Side-chain swaps in a minibinder against ribonuclease VapC

Target, bacterial ribonuclease VapC: MALVIDTGVLYAAMDRSDSAHVACRALLEASTEALVIPSAILPEVDYFVSRHLGPGAMVSLLRDIRRGVFRVENLEPADYPRVEEVIDRYADSDVGFVDAAVLAVVERLGEVKVATLDRRHFSMLRPRHCEALTLLP

Starting binder: MIPDEELSPEERRQRRRDQRHLASLNYQIEALQKGLPLLRAKVVAAYNAGEEPQVSEADDEDGGPEGFTVVIARRLNRILEAQEYLQRLLQ

The two are predicted to dock like this:
């Protein structure tokens, strides 16, 4: 039982000036599922937090990871054929490595939902194990 | 507890989901004992007293100014509620 978290939701939950801040924090508060960060999003998160929130924000996130607030989920060797397929299938829609990696993790964990603000990309993705992902918040 | 052979296929799948959910809740509680033992203790004490946890970002000495301390505490309260429910359901 996991809530897989994409870059946009995690960043918005960290940035009080983000228009989605309140909704994203409420989502994380309300869930009783493990809060799962695909490791593939971490360079994107670092880019945005370092630029907009100052030098301590990424360190604070890493401390929360170390202390068990979030579980980091790495890609496994078996995920890479799926990542390749997704990038190739959706090449015309600008679906890149990070979106494909998030989808692969969601599929491997058997989840039917994902925490993302990128409704454009995630609404078009066709998961293998269900008809469509529920996008939260 | 009703034996598995007396459940429908849908009921057996739901029981397995509930069992996995309870295992996830237990794991999360244990992880917070290792990583944030004082925050965990404060929230558990409030829960056992039937009170809402009174926490602020200041309760985490290592946290940043807009950290997840309040989020964690409110989640843990909901996790404790769900754990209690599932423990009773699966007895």
């Amino acid at each position: 039982m996991a809530l897989v978290i994409d870059t946009g939701v995690l960043y918005a939950a960290m940035d009080r000036s983000d228009s989605a801040h309140v909704a994203c924090r409420a989502l994380l508060e309300a869930s009783t599922e493990a809060l799962v960060i695909p490791s593939a999003i971490l360079p994107e998160v670092d880019y945005f937090v370092s630029r907009h929130l100052g030098p301590g924000a990424m360190v604070s996130l890493l401390r929360d990871i170390r202390r068990g607030v979030f579980r980091v989920e790495n890609l496994e060797p078996a995920d890479y054929p799926r990542v390749e397929e997704v990038i190739d299938r959706y090449a015309d829609s600008d679906v890149g490595f990070v979106d494909a990696a998030v989808l692969a993790v969601v599929e491997r964990l058997g989840e039917v939902k994902v925490a993302t603000l990128d409704r454009r990309h995630f609404s078009m993705l066709r998961p293998r194990h269900c008809e469509a992902l529920t996008l939260l918040p | 507890m009703i034996p598995d052979e007396e459940l429908s296929p849908e009921e057996r799948r739901q029981r397995r989901r509930d069992q996995r959910h309870l295992a996830s809740l237990n794991y999360q509680i244990e992880a917070l004992q290792k990583g944030l033992p004082l925050l965990r203790a404060k929230v558990v004490a409030a829960y056992n007293a039937g009170e809402e946890p009174q926490v602020s970002e200041a309760d985490d000495e290592d946290g940043g100014p807009e950290g997840f301390t309040v989020v964690i505490a409110r989640r843990l309260n909901r996790i404790l509620e769900a754990q209690e429910y599932l423990q009773r359901l699966l007895q």

All structures and binding outcomes here are computational predictions, not experimental measurements.

Step 1. D60->N/F68->I scored far below the starting design, which remained the reference. F68, in the binder's third helix, had rested against target A13, M14, R25 and F70, whereas isoleucine reached only F70. In the binder's loop, D60 had formed a salt bridge with target R67 despite lying near the like-charged D64, and neutral asparagine held no stable contact. The salt bridge from binder E57 to target R25 also disappeared. Lost aromatic bulk and lost charge could both have contributed.

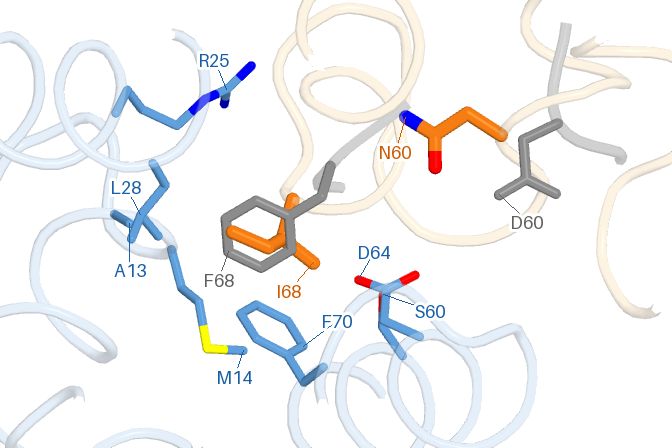
F68->I and D60->N near target A13, M14, R25, D64 and F70, with old side chains gray, new ones orange and target residues blue. Each close-up shows one of several predicted models, with close polar atoms joined by dashes; the discussion ignores those that don't recur across predictions.

Step 2. G64->L/I79->K was a poorer predicted binder than the reference. In the loop, leucine lay against target S60, replacing glycine's backbone hydrogen bond to it. On the third helix, lysine touched target T32 as isoleucine had. The loop may have needed glycine's flexibility, or the T32 contact may have suited an uncharged side chain.

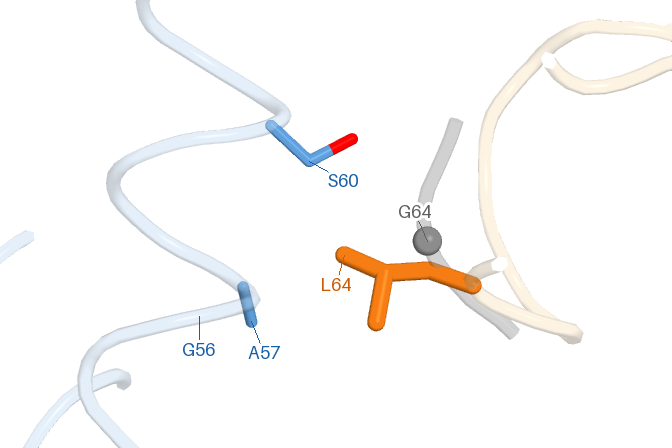
G64->L beside target G56, A57 and S60.

Step 3. G63->S/R78->K scored about level with the reference and was not kept. Binder loop residue G63 had only grazed target S60, and serine found no lasting partner. On the third helix, lysine preserved arginine's contact with target A30 and added a hydrogen bond to the backbone of E29. Meanwhile, binder E57 lost its salt bridge to target R25, and binder R74 its packing against target E29, so gains and losses may have canceled.

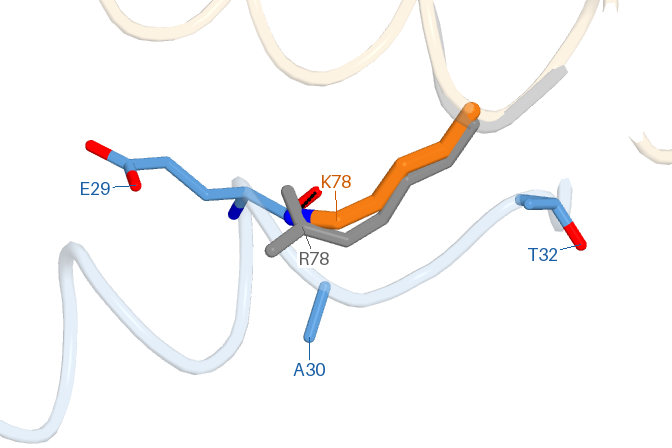
R78->K beside target E29, A30 and T32.

Step 4. The calculation strongly disfavored Q28->R/R75->Q, and the model could not place the variant reliably. Q28, on the binder's first helix, had hydrogen-bonded to the backbone of target T32 and touched A34. R75, on the third, had hydrogen-bonded to the backbone of target L28, S31 and E33 while lying along L28, E29 and L35. Backbone carbonyls suit a long, positively charged donor, which glutamine is not, though the bulkier arginine at binder position 28 may also have interfered.

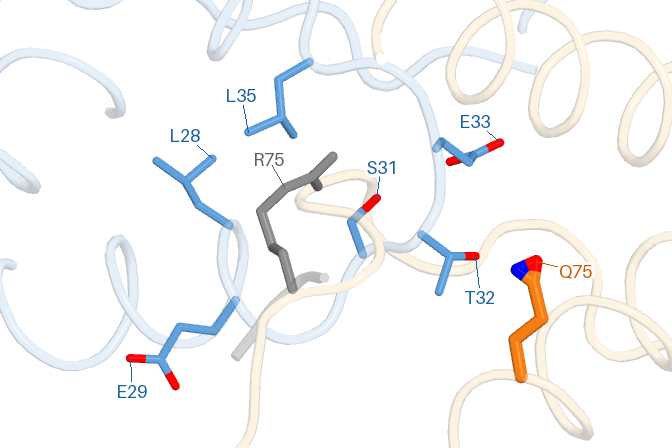
R75->Q laid onto the earlier design's pose, with target L28, S31, E33 and L35.

Step 5. F68->Y/I72->F scored far below the reference, with no dependable binding geometry. Binder F68 had occupied the largely nonpolar patch around target A13, M14 and F70, and I72, a helical turn away, had touched target V69. Adding a hydroxyl to one and putting a ring at the other plausibly overcrowded the site.

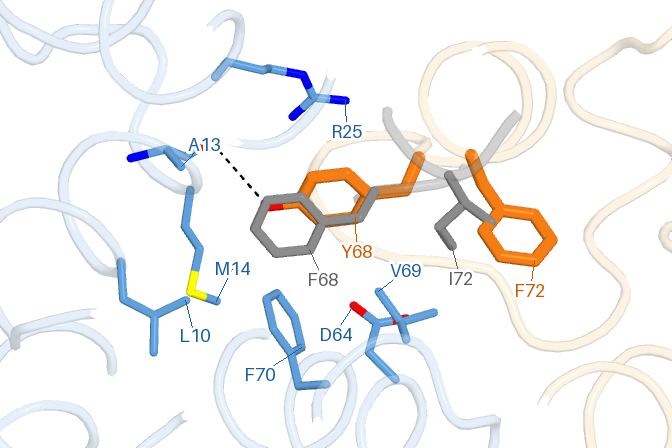
F68->Y and I72->F among target L10, A13, M14, V69 and F70.

Step 6. E66->H/I72->V was a better predicted binder and became the reference. In the binder's loop, E66 had formed a salt bridge with target R16. Histidine instead hydrogen-bonded to the backbone of target M14 and nestled against M14, L53 and A57, while V72 kept the contact with target V69. Binder G64 and G67 lost their backbone hydrogen bonds to target S60 and R25. Histidine, a ring that can both pack and donate a hydrogen bond, seemed the likelier source of the gain, but it was not tested alone.

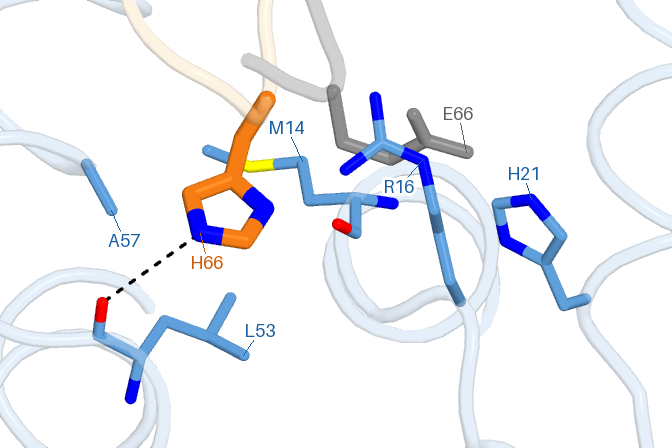
E66->H with target M14, R16, L53 and A57.

Step 7. H21->L/G63->N was a much poorer predicted binder, and its position on the target was uncertain. H21, on the binder's first helix, had touched target M1 and hydrogen-bonded to T32, a bond that leucine's side chain cannot make. Binder G63 had only brushed target S60 and R67. Since serine there had been tolerated in step 3, losing the histidine was the more suspect change, although asparagine could behave differently.

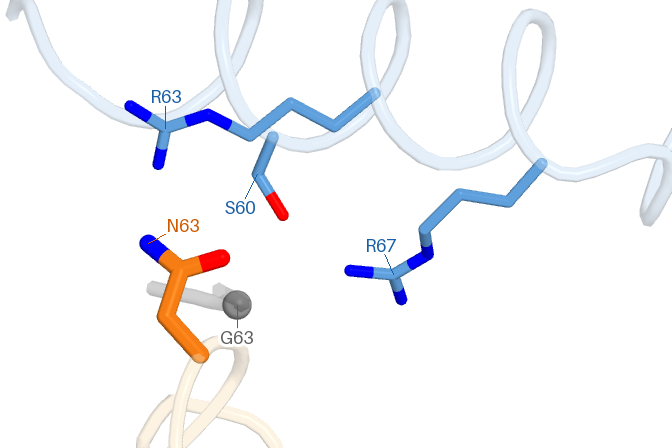
G63->N laid onto the earlier design's pose, near target S60, R63 and R67.

Step 8. With H21->R/R74->D, the design scored far below the reference and yielded no trustworthy complex. Arginine can donate hydrogen bonds, but may have been too long for histidine's place by target M1 and T32. On the binder's third helix, R74 had formed a salt bridge with target E29, so aspartate would have turned attraction into repulsion.

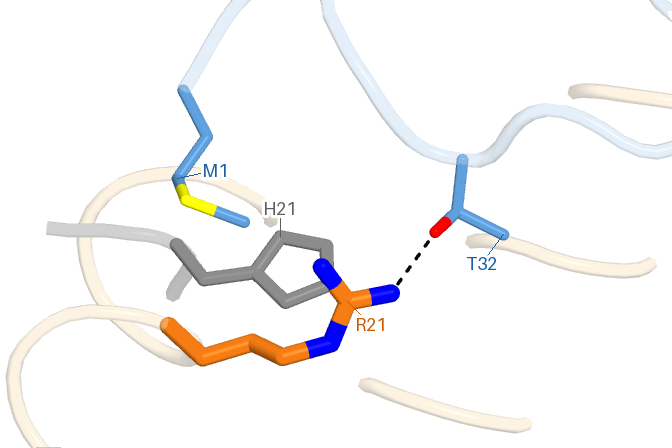
H21->R beside target M1 and T32.

Step 9. H66->M/R78->Y was heavily disfavored by the calculation, which left the docking unresolved. Methionine could offer nonpolar surface to target M14, L53 and A57, but could not replace histidine's hydrogen bond to the M14 backbone. Tyrosine put a broad, uncharged ring where binder R78 had met target A30. Either change could have been responsible.

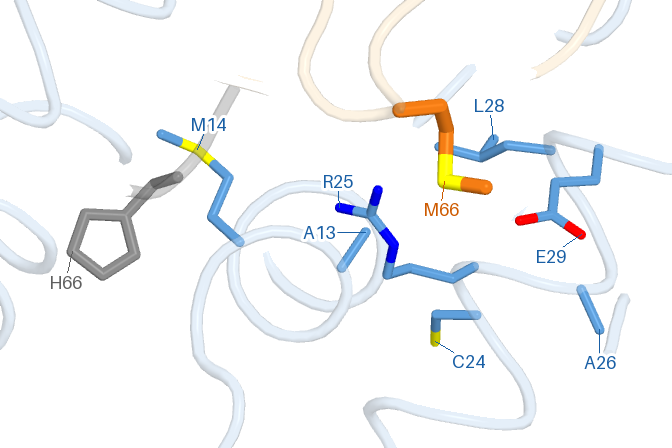
H66->M laid onto the earlier design's pose, with target A13, M14, R25 and L28.

Step 10. H66->E/R75->H scored far below the reference, and no convincing arrangement emerged. Glutamate gave up the binder histidine's contacts around target M14, but the starting design had docked with glutamate there. That pointed toward binder position 75, where a short, mostly neutral histidine probably could not reach the backbone of target L28, S31 and E33 as arginine had.

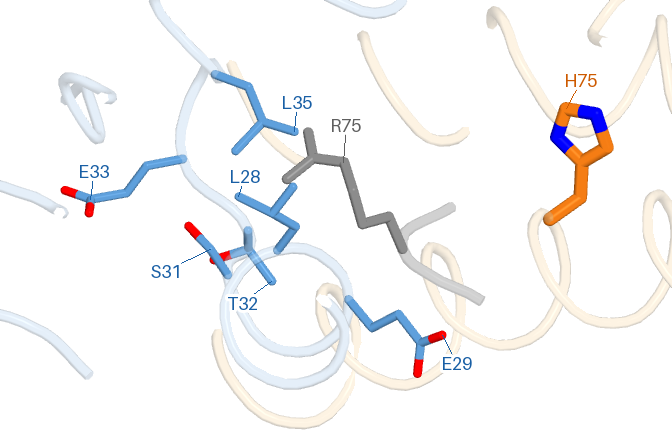
R75->H laid onto the earlier design's pose, with target L28, S31, E33 and L35.

Step 11. The calculation favored A31->T/R75->K, making it the new reference. On the binder's first helix, A31 had scarcely reached target R67, whereas the larger threonine settled against target G68. Lysine gave up arginine's contacts with target L28 but still hydrogen-bonded to the backbone of S31 and E33 and lay along E29 and L35. Binder S24 also gained contact with target M1. The slimmer cation may have let the helices seat better, though threonine could equally have supplied the gain.

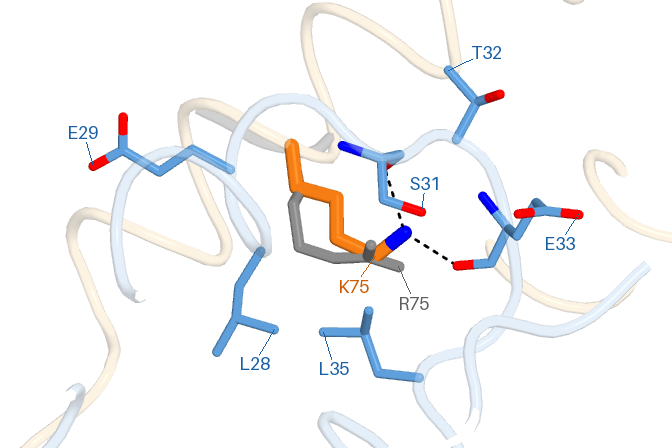
R75->K with target L28, E29, S31, E33 and L35.

Step 12. R17->T/K75->A was a far poorer predicted binder, without a credible docked structure. R17, on the binder's first helix, had made no persistent contact with the target. The likelier cause was alanine at binder position 75, which removed both the amine that bonded to target S31 and E33 and the carbon chain that covered E29 and L35.

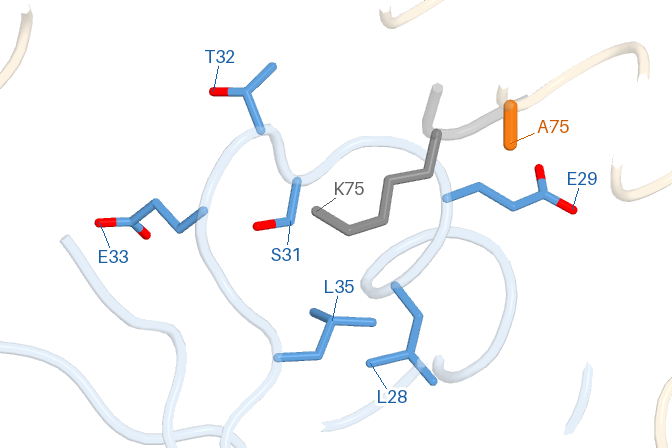
K75->A laid onto the earlier design's pose, with target E29, S31, E33 and L35.

Step 13. V72->T/K75->A also scored far below the reference and could not be docked with confidence. Threonine resembles valine in shape but would have brought a hydroxyl up to the nonpolar target V69. A similar result from two different pairings strengthened the case against alanine at binder position 75, leaving threonine's own effect unknown.

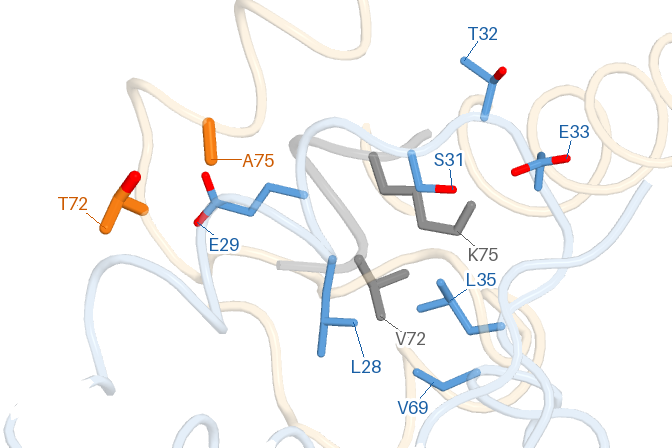
K75->A and V72->T laid onto the earlier design's pose, with target S31, E33, L35 and V69.

Step 14. V72->I/I79->L scored above the reference and replaced it. Both third-helix positions kept their target partners, V69 for position 72 and T32 for position 79. Binder F68 gained contact with target L28, while binder D62 lost a salt bridge to target R67. Subtly better nonpolar fit, or leucine's greater liking for helices, could explain the result. The return to isoleucine also suggested that valine had not been essential in step 6.

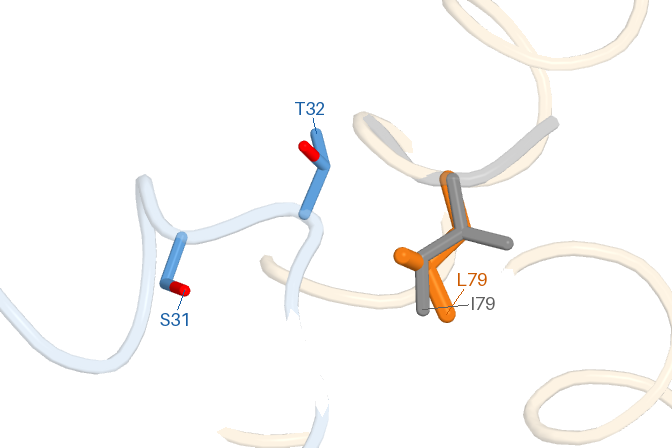
I79->L beside target S31 and T32.

Step 15. V71->F/K75->R was strongly disfavored by the calculation. On the third helix, phenylalanine kept valine's contacts with target R25, L28 and E29 and added L35. Arginine still bonded to the backbone of target S31 and E33 but no longer lay against E29. New contacts appeared, including binder L32 with target V69, yet binder H66 lost its hydrogen bond to target M14 and binder S24 left target M1. Two larger side chains may have shifted the binder out of its preferred fit.

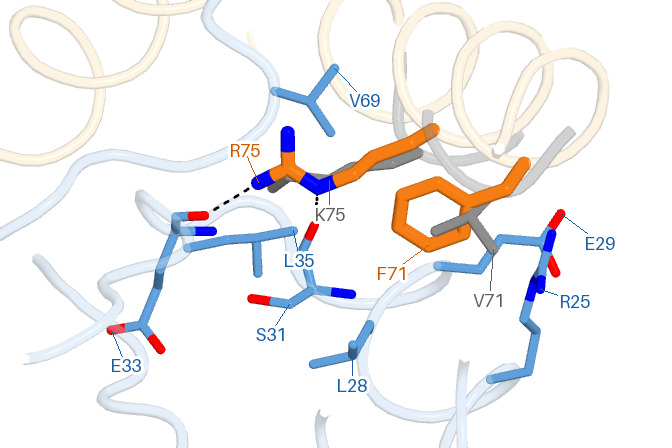
K75->R and V71->F with target R25, L28, E29, E33 and L35.

Step 16. G67->S/K75->R made a much poorer predicted binder. In the binder's loop, glycine had skimmed target R25, S60 and D64, and serine skimmed only the last two. Arginine regained its hydrogen bond to the backbone of target L28, but binder F68 lost contact with that residue, and binder S24 again left target M1. These modest changes did not explain so large a drop. Arginine had supported docking earlier, so serine may have strained the loop, or lysine may simply have fitted this version better.

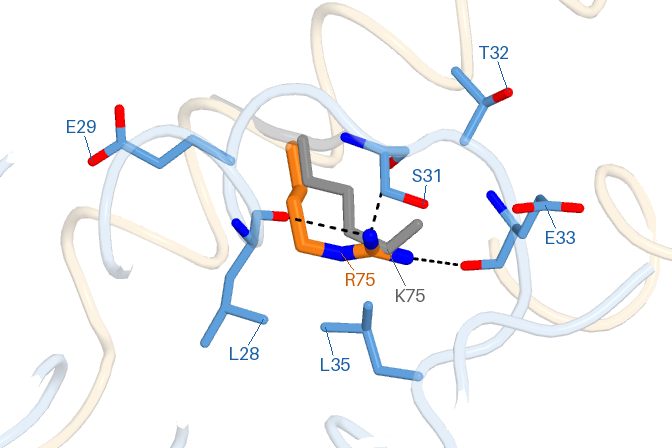
K75->R with target L28, E29, S31, E33 and L35.

Step 17. E57->K/P65->L scored far below the reference. Both swaps lay in the binder's loop. E57 lost its salt bridge to target R25, and the lysine sat near the similarly charged target R16. P65 had held no regular contact, and leucine made only glancing ones with target R16, G56 and S60. Binder R78 met target A30, but binder F68 lost contact with target D64. Charge repulsion and the loss of proline's rigidity were both plausible causes.

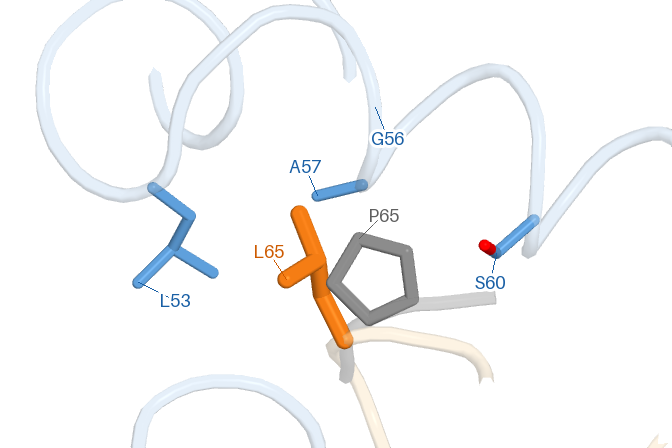
P65->L near target L53, G56, A57 and S60.

The best design was the one from step 14, carrying A31->T/E66->H/R75->K/I79->L, with position 72 back at its original isoleucine. It scored far above the start, and its interface was predicted with confidence.

Final binder: MIPDEELSPEERRQRRRDQRHLASLNYQIETLQKGLPLLRAKVVAAYNAGEEPQVSEADDEDGGPHGFTVVIARKLNRLLEAQEYLQRLLQ

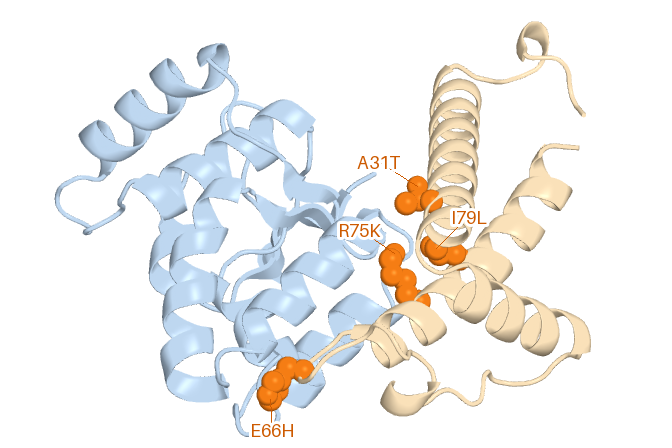
The final complex, with the target pale blue, the binder pale orange and side chains that differ from the start as orange spheres.

Because the swaps came in pairs, preferences at single positions remained inferences. On the binder's third helix, the predictions favored phenylalanine at 68 against target L10, A13, M14, L28 and F70, flanked by modest aliphatic residues: valine at 71, isoleucine or valine at 72, and leucine at 79. Position 75 appeared to need a long cation for the backbone of target S31 and E33, with lysine in the best designs, while R74 paired with target E29.

In the binder's loop, the predictions favored histidine at 66 for the backbone of target M14, and acids at 57 and 60 for target R25 and R67. On the first helix, they favored H21 and Q28 as hydrogen-bonding partners for target T32, and threonine at 31 against target G68.

The changes to avoid, by these predictions, were shortening or neutralizing binder position 75, replacing F68, H21 or H66, putting aromatic rings at 71 or 72, reversing the charge at 57 or 74, and substituting G64, P65 or G67 in the loop.